# Substitutions in a minibinder against a Myxococcus DUF6884 protein

The target is a DUF6884 domain-containing protein from Myxococcus.

Target sequence: MSGPLRIGLVGCGKAKLEHAAPAGQLYTGSLFRGAVAVATARCGPNVMVLSAKHGLVPLEVCVEPYELSLLRLSREERQQWGELVINELEWRFIGVEEAELLVYAGAPYVDALRPHLREGWTLTEPLAGLQIGERLAWLARERAALADREAAGGVQ

Starting minibinder: MSAFQREFIDFVERFAREIILEMARVFRKRGEKKSIERFLKWLVWRGRRVGLSEEEIEELMEKFLEGYAKAVEILKSQ

The predicted pose of the binder on its target:
Amino acid sequence: MSGPLRIGLVGCGKAKLEHAAPAGQLYTGSLFRGAVAVATARCGPNVMVLSAKHGLVPLEVCVEPYELSLLRLSREERQQWGELVINELEWRFIGVEEAELLVYAGAPYVDALRPHLREGWTLTEPLAGLQIGERLAWLARERAALADREAAGGVQ
Amino acid sequence: MSAFQREFIDFVERFAREIILEMARVFRKRGEKKSIERFLKWLVWRGRRVGLSEEEIEELMEKFLEGYAKAVEILKSQ
């Protein structure tokens, strides 16, 4: 492999289906859908949902709708959540010495994860510094750009 | 059993059968005792969150430790 493995982590939104569905389909907001699309194009199959309740959830795994935000956890619970989510990534990608986590999620999720990164693992926040309207606009532009590249035969 | 519970159990069982050799190599390189402790802590935490019973979690821990011990024996024979 010529570069670090890319892993996409997408925060869930408030808008959800009213029944169990694959995690990639459960959340219906434009921000979530756009982030999954961009993360998938950039990271391939290595995209998962960040859930305050469940930790990491692969996109294809069915989960029940729930109402829980990381901000409703205590500081200690958020620290444990972040440690154990990073550990799960380590086990899911065992043997990977260099990885780049592209995190499309709010600051509470990023702040919980960052202290637990392994040596050789980095965290990138593609949406950092953008407010919600700016995030939506950025994702829409990036999705369009990715669609144009795929129409041209998958060349960058 | 929910799809979420099945995915977790399948994931742990794959470790015990399919990737345990690489996991053992990594754990021995990075500090074996501490790596095993971190993995088991995560397994308990995750198992509870997906709704497994304490007995089911113990069974998964036993499967992991058995697979890990076999992997170590294989590594020593290389």

Nothing here was measured; every structure and every outcome is a computed prediction.

## R38W

The first variant carried R38W, and it scored far below its parent, the starting design. In the binder's second helix, R38 had formed a salt bridge with target E90, hydrogen-bonded to N87 and rested against W91. Tryptophan gave all this up for packing against target E83, and binder R30 lost its salt bridge to target E97. The arginine's contacts apparently outweighed any repulsion from nearby target R118.

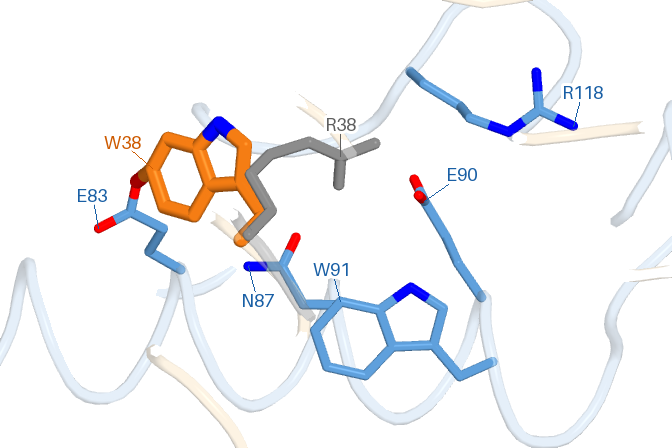
R38W, with the old side chain in gray, the new one in orange, and target E83, N87, E90, W91 and R118 in blue. The close-ups each come from a single predicted structure, whose polar contacts are dashed; a bond that most other predictions lack is treated as absent in the text.

## K29I

K29I, in the first helix, left computed binding about where it was. The lysine had only grazed target E97, and isoleucine found no lasting partner. Elsewhere, gains such as binder I19 meeting target I94 came with losses such as the salt bridge from binder R30 to target E97. These shifts may have offset one another, and K29 stayed.

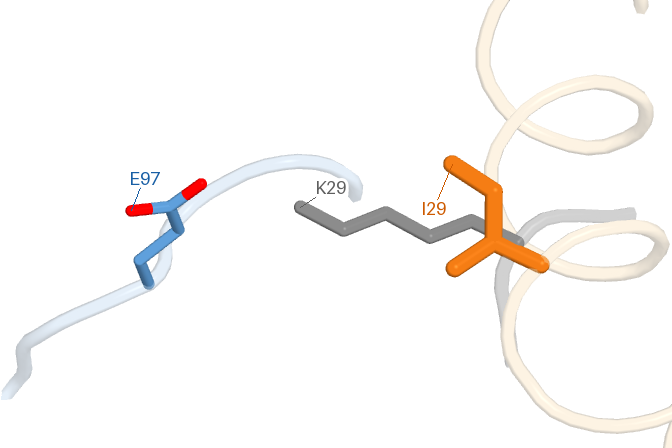
K29I beside target E97.

## E22W

With E22W, predicted affinity was essentially unchanged. The glutamate, also in the first helix, had brushed the target loop at I94 and G95. Tryptophan lay against both residues and hydrogen-bonded to the I94 backbone. The added contacts did not translate into a better result, and the substitution was not kept.

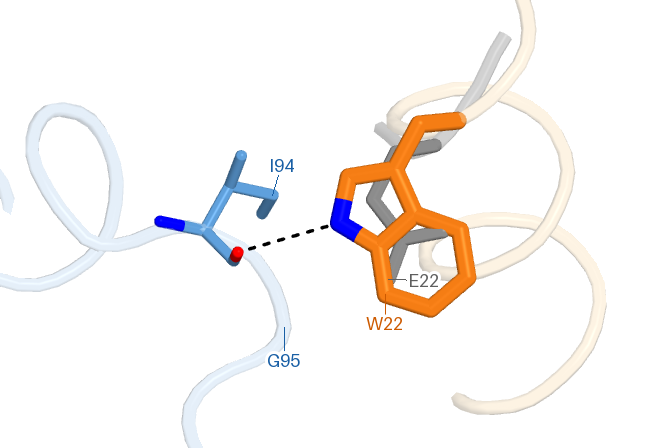
E22W next to target I94 and G95.

## E22N

The E22N variant scored level with the parent. Asparagine also made a hydrogen bond to the backbone of target I94, though without tryptophan's packing. Since acidic, aromatic and small polar side chains fared alike, binder position 22 probably contributed little. The starting design remained the parent.

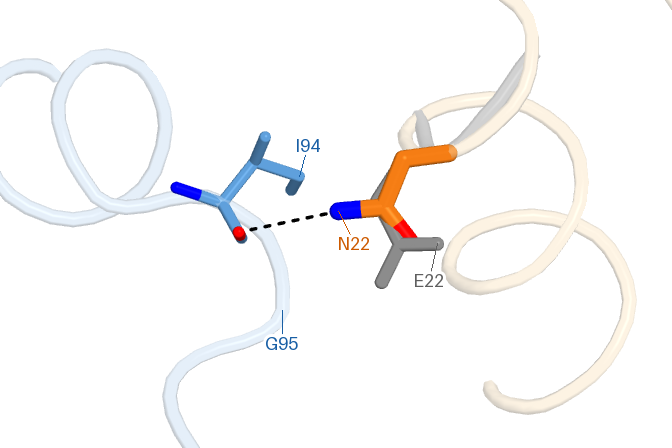
E22N with target loop residues I94 and G95.

## R46K

Computed binding went up with R46K, and this variant became the parent. From the second helix, arginine had formed a salt bridge with target E88 and a hydrogen bond to the L56 backbone, but it sat close to the positive charge of target R92. Lysine kept those bonds, added one to the backbone of target H54, and no longer crowded R92. Binder R49 also reached the backbone of target A52. The shorter side chain seemed to place its charge better between the target's loop and helix.

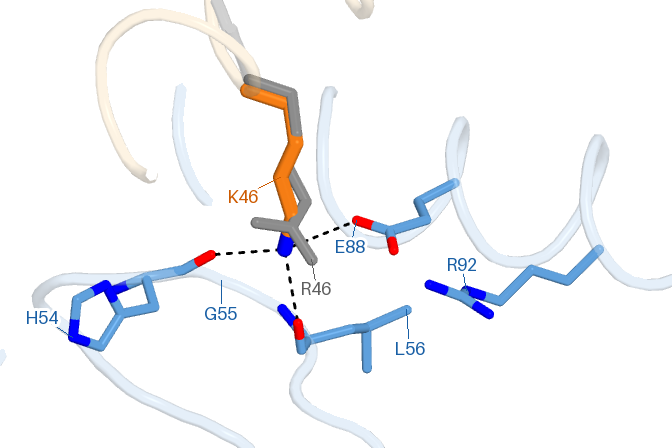
R46K among target H54, G55, L56, E88 and R92.

## K46L

K46L made the design far less likely to bind, by the model. Leucine leaned on target H54, but its hydrocarbon side chain could neither pair with E88 nor donate hydrogen bonds to the H54 and L56 backbone. The salt bridge between binder E7 and target R92 disappeared too. New packing elsewhere evidently could not replace these polar interactions, so lysine was retained.

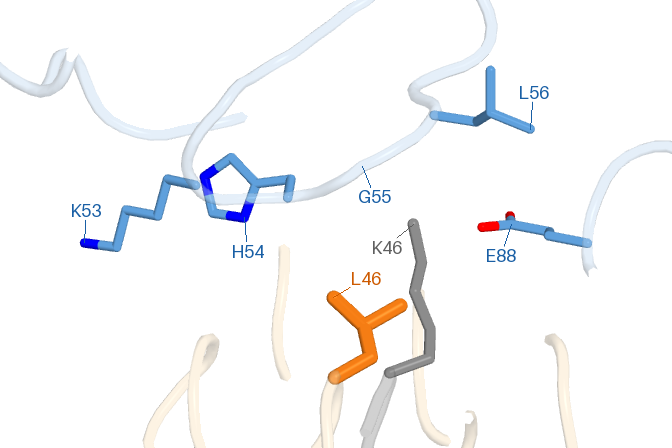
K46L with target K53, H54, G55, L56 and E88.

## F4I

The F4I variant outperformed the parent in silico and replaced it. Near the start of the first helix, phenylalanine had covered target H54, V57, V61 and V63. Isoleucine let go of the histidine but held the valines, while binder A3, E7 and R49 gained packing against target C62, P58 and K53, respectively. A smaller aliphatic side chain may have let the binder settle more closely on this hydrophobic loop.

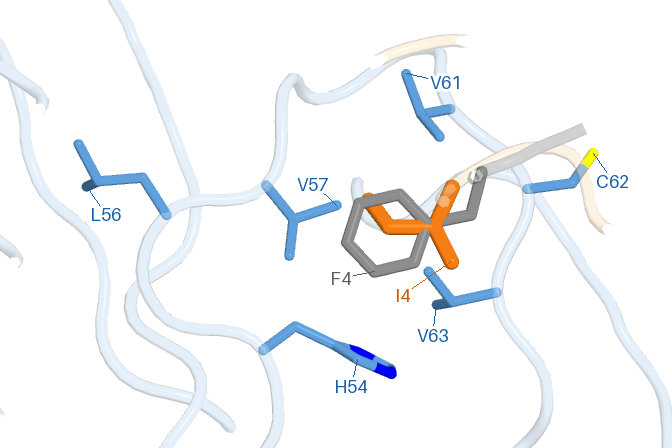
F4I against target H54, L56, V57, V61, C62 and V63.

## I4W

Predicted affinity was lower with I4W, which was set aside. Tryptophan hydrogen-bonded to target H54 and spread over H54, V57, P58 and V61, but lost isoleucine's contact with V63. Binder A3 came away from target C62, and binder E7 from target P58 and R92. As with phenylalanine, a bulky ring appeared to make its own contacts at its neighbors' expense.

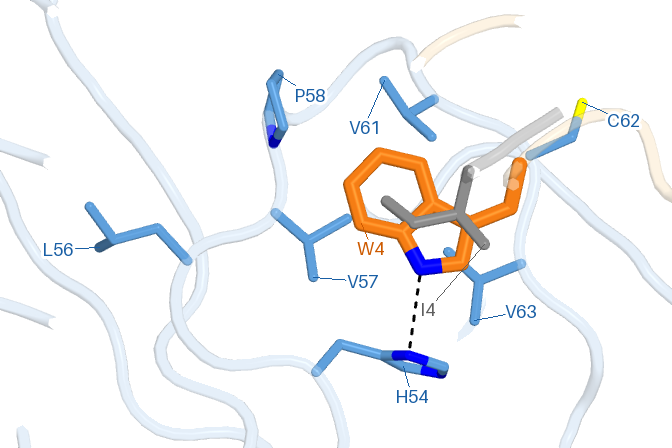
I4W at the target loop containing H54, V57, P58, V61 and V63.

## W42Y

W42Y sent computed binding sharply down. In the second helix, W42 had nestled against target L84, E88 and W91 while hydrogen-bonding to E88. Tyrosine preserved a hydrogen bond to E88 but no longer reached L84, and binder K46 lost its packing against target E88. The larger indole ring probably filled this stretch of the target helix in a way a phenol could not, and it was retained.

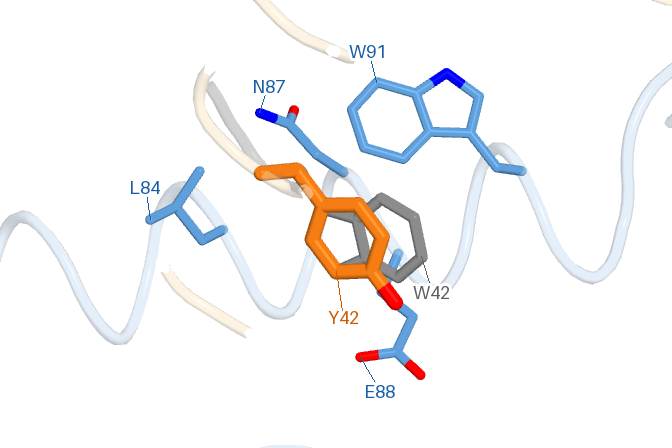
W42Y facing target L84, N87, E88 and W91.

## A3E

A3E neither raised nor lowered predicted affinity appreciably. Alanine already touched target C62, and glutamate kept that contact while adding a hydrogen bond to its backbone. Binder R30 also gained a salt bridge with target E90. Polar contacts at the rim of an interface compete with water, which may be why these brought no benefit. The parent kept A3.

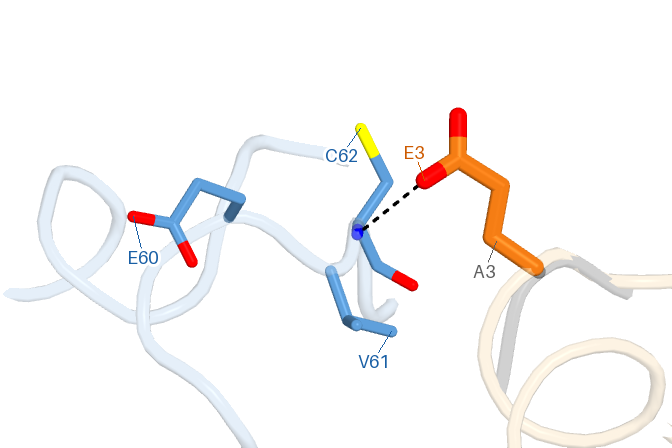
A3E near target E60, V61 and C62.

## W42N

The W42N variant underperformed in silico by a wide margin and was dropped. Asparagine still touched target L84 and W91 and formed hydrogen bonds to N87 and the L84 backbone, but it abandoned E88. Binder F27 and R38 also slipped off target W91. Taken with the tyrosine result, this suggested that hydrogen bonding at position 42 was not enough without tryptophan's size and shape.

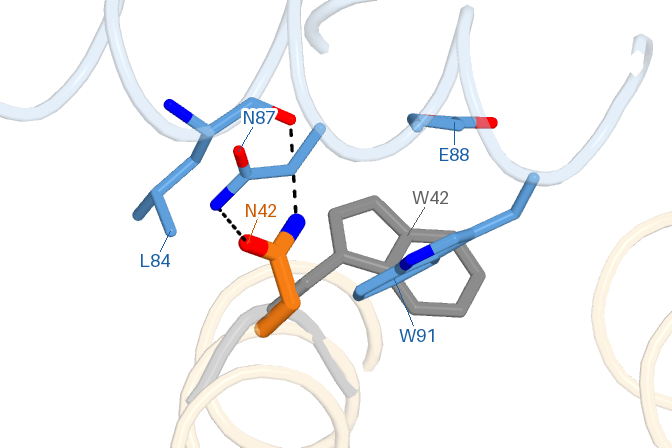
W42N alongside target L84, N87, E88 and W91.

## I4V

By the model, the I4V variant was about as likely to bind as the parent. Valine contacted target H54 and V61, whereas isoleucine had contacted V57, V61 and V63. The loop thus seemed to accept a smaller aliphatic group, even with different partners. Isoleucine stayed in place.

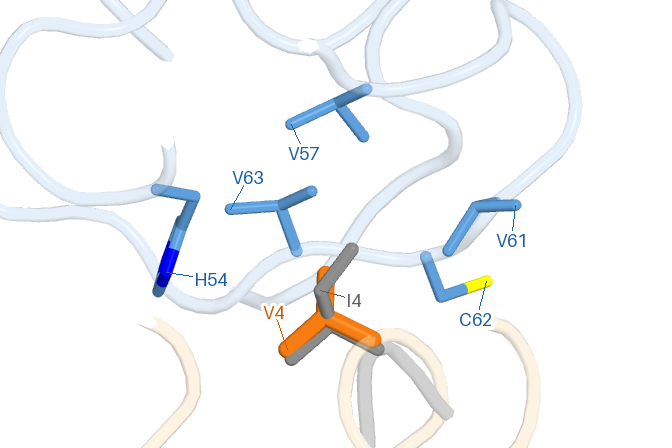
I4V with target H54, V57, V61, C62 and V63.

## K46Q

Predicted affinity was much lower after K46Q. Glutamine maintained a hydrogen bond to the backbone of target H54, but lost the one to L56, along with the salt bridge and packing at E88. A neutral polar side chain therefore fell short just as leucine had, pointing to a need for a well-placed positive charge. The parent was unchanged.

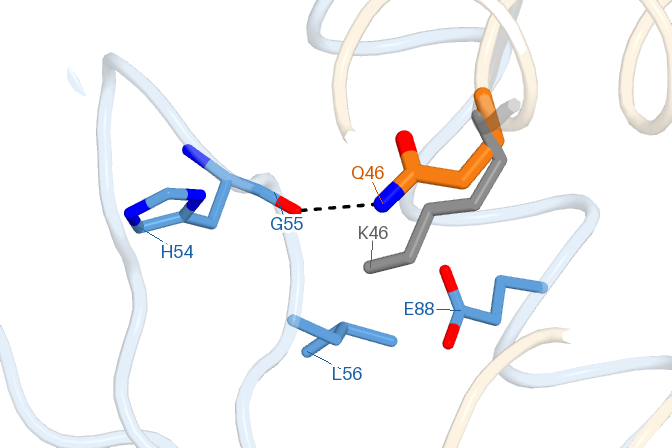
K46Q amid target H54, G55, L56 and E88.

## F39G

The F39G variant scored below the parent and was not carried forward. Phenylalanine had pressed against target W91 from the second helix, while glycine hardly reached N87 or W91. Binder F27 and R38 also lost hold of W91, although binder M23 and F64 came into contact with it. Removing the ring likely loosened the packing around this target tryptophan, and glycine may also have destabilized the helix.

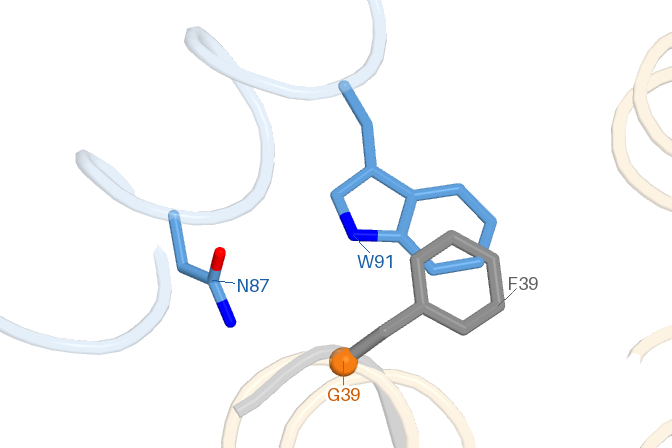
F39G opposite target N87 and W91.

## I4L

Computed binding held steady with I4L, so the parent kept I4. Leucine shared isoleucine's contacts with target V57 and V61 and exchanged V63 for H54. Across this position, isoleucine, valine and leucine performed similarly, while phenylalanine and tryptophan trailed isoleucine. The preference appeared to be for modest aliphatic bulk, whatever its branching.

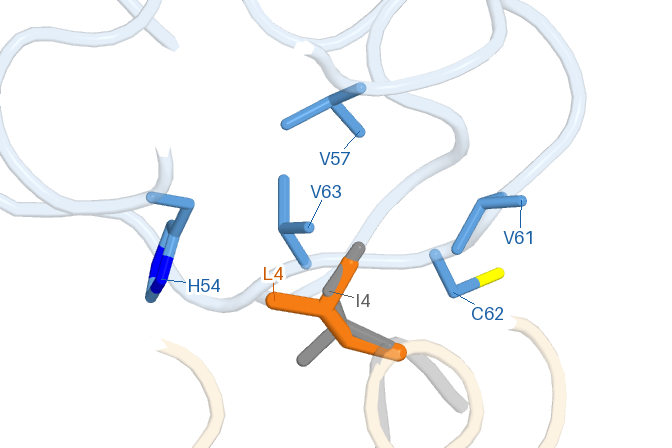
I4L beside target H54, V57, V61, C62 and V63.

## M23V

With M23V, the variant scored above the parent and took its place. Both methionine and valine, in the first helix, made only glancing contact with target I94, and no other contacts changed. The contacts therefore did not explain the gain. An effect on the binder's internal packing is one possibility.

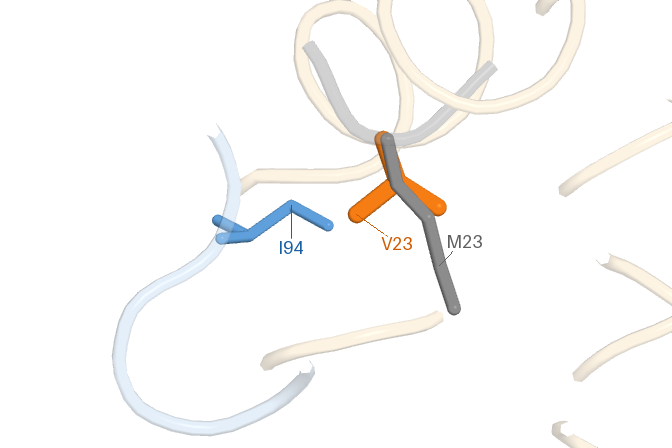
M23V near target I94.

## K46L with I4 and V23 present

Applied to the parent carrying F4I/M23V/R46K, K46L lowered predicted affinity and was discarded. Once again, leucine merely rested on target H54, forfeiting the salt bridge with E88 and the hydrogen bonds to the H54 and L56 backbone. The drop was less severe than before, but its recurrence in a different background supported the importance of lysine's polar contacts.

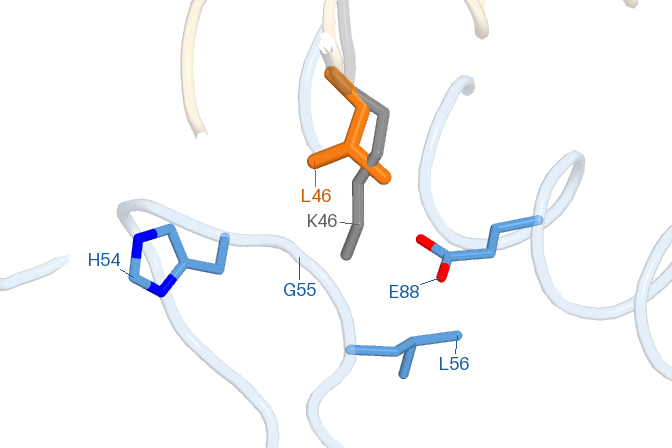
K46L shown with target H54, G55, L56 and E88.

## The resulting design: F4I/M23V/R46K

The best design combined F4I/M23V/R46K and far outperformed the starting minibinder in silico. Its interface was predicted with confidence.

Final sequence: MSAIQREFIDFVERFAREIILEVARVFRKRGEKKSIERFLKWLVWKGRRVGLSEEEIEELMEKFLEGYAKAVEILKSQ

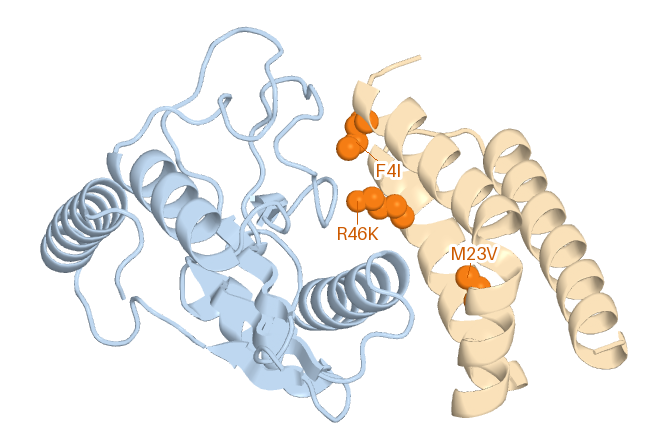
The whole final complex, with the target in pale blue, the binder in pale orange and the side chains changed by F4I/M23V/R46K as orange spheres.

## What this target wants from a binder

The predictions favor a binder whose second helix grips the target helix around E88 and W91 through positions 38, 42 and 46. Arginine suits position 38, where it engages target N87, E90 and W91. Position 42 calls for tryptophan, spanning target L84, E88 and W91. At position 46, lysine is preferred even to arginine, linking target E88 to the loop backbone at H54 and L56. Binder F39 adds aromatic packing around target W91, a residue also contacted by binder F11, F15 and F27, which were not varied.

In the first helix, the model favors a compact aliphatic residue at position 4, against the target's valine-rich loop, and valine over methionine at position 23. Binder positions 3, 22 and 29 were indifferent to the substitutions tried, even when these added contacts. For predicted binding, the changes to avoid are an aromatic ring at position 4, tryptophan at 38, glycine at 39, a smaller side chain at 42 and a neutral one at 46.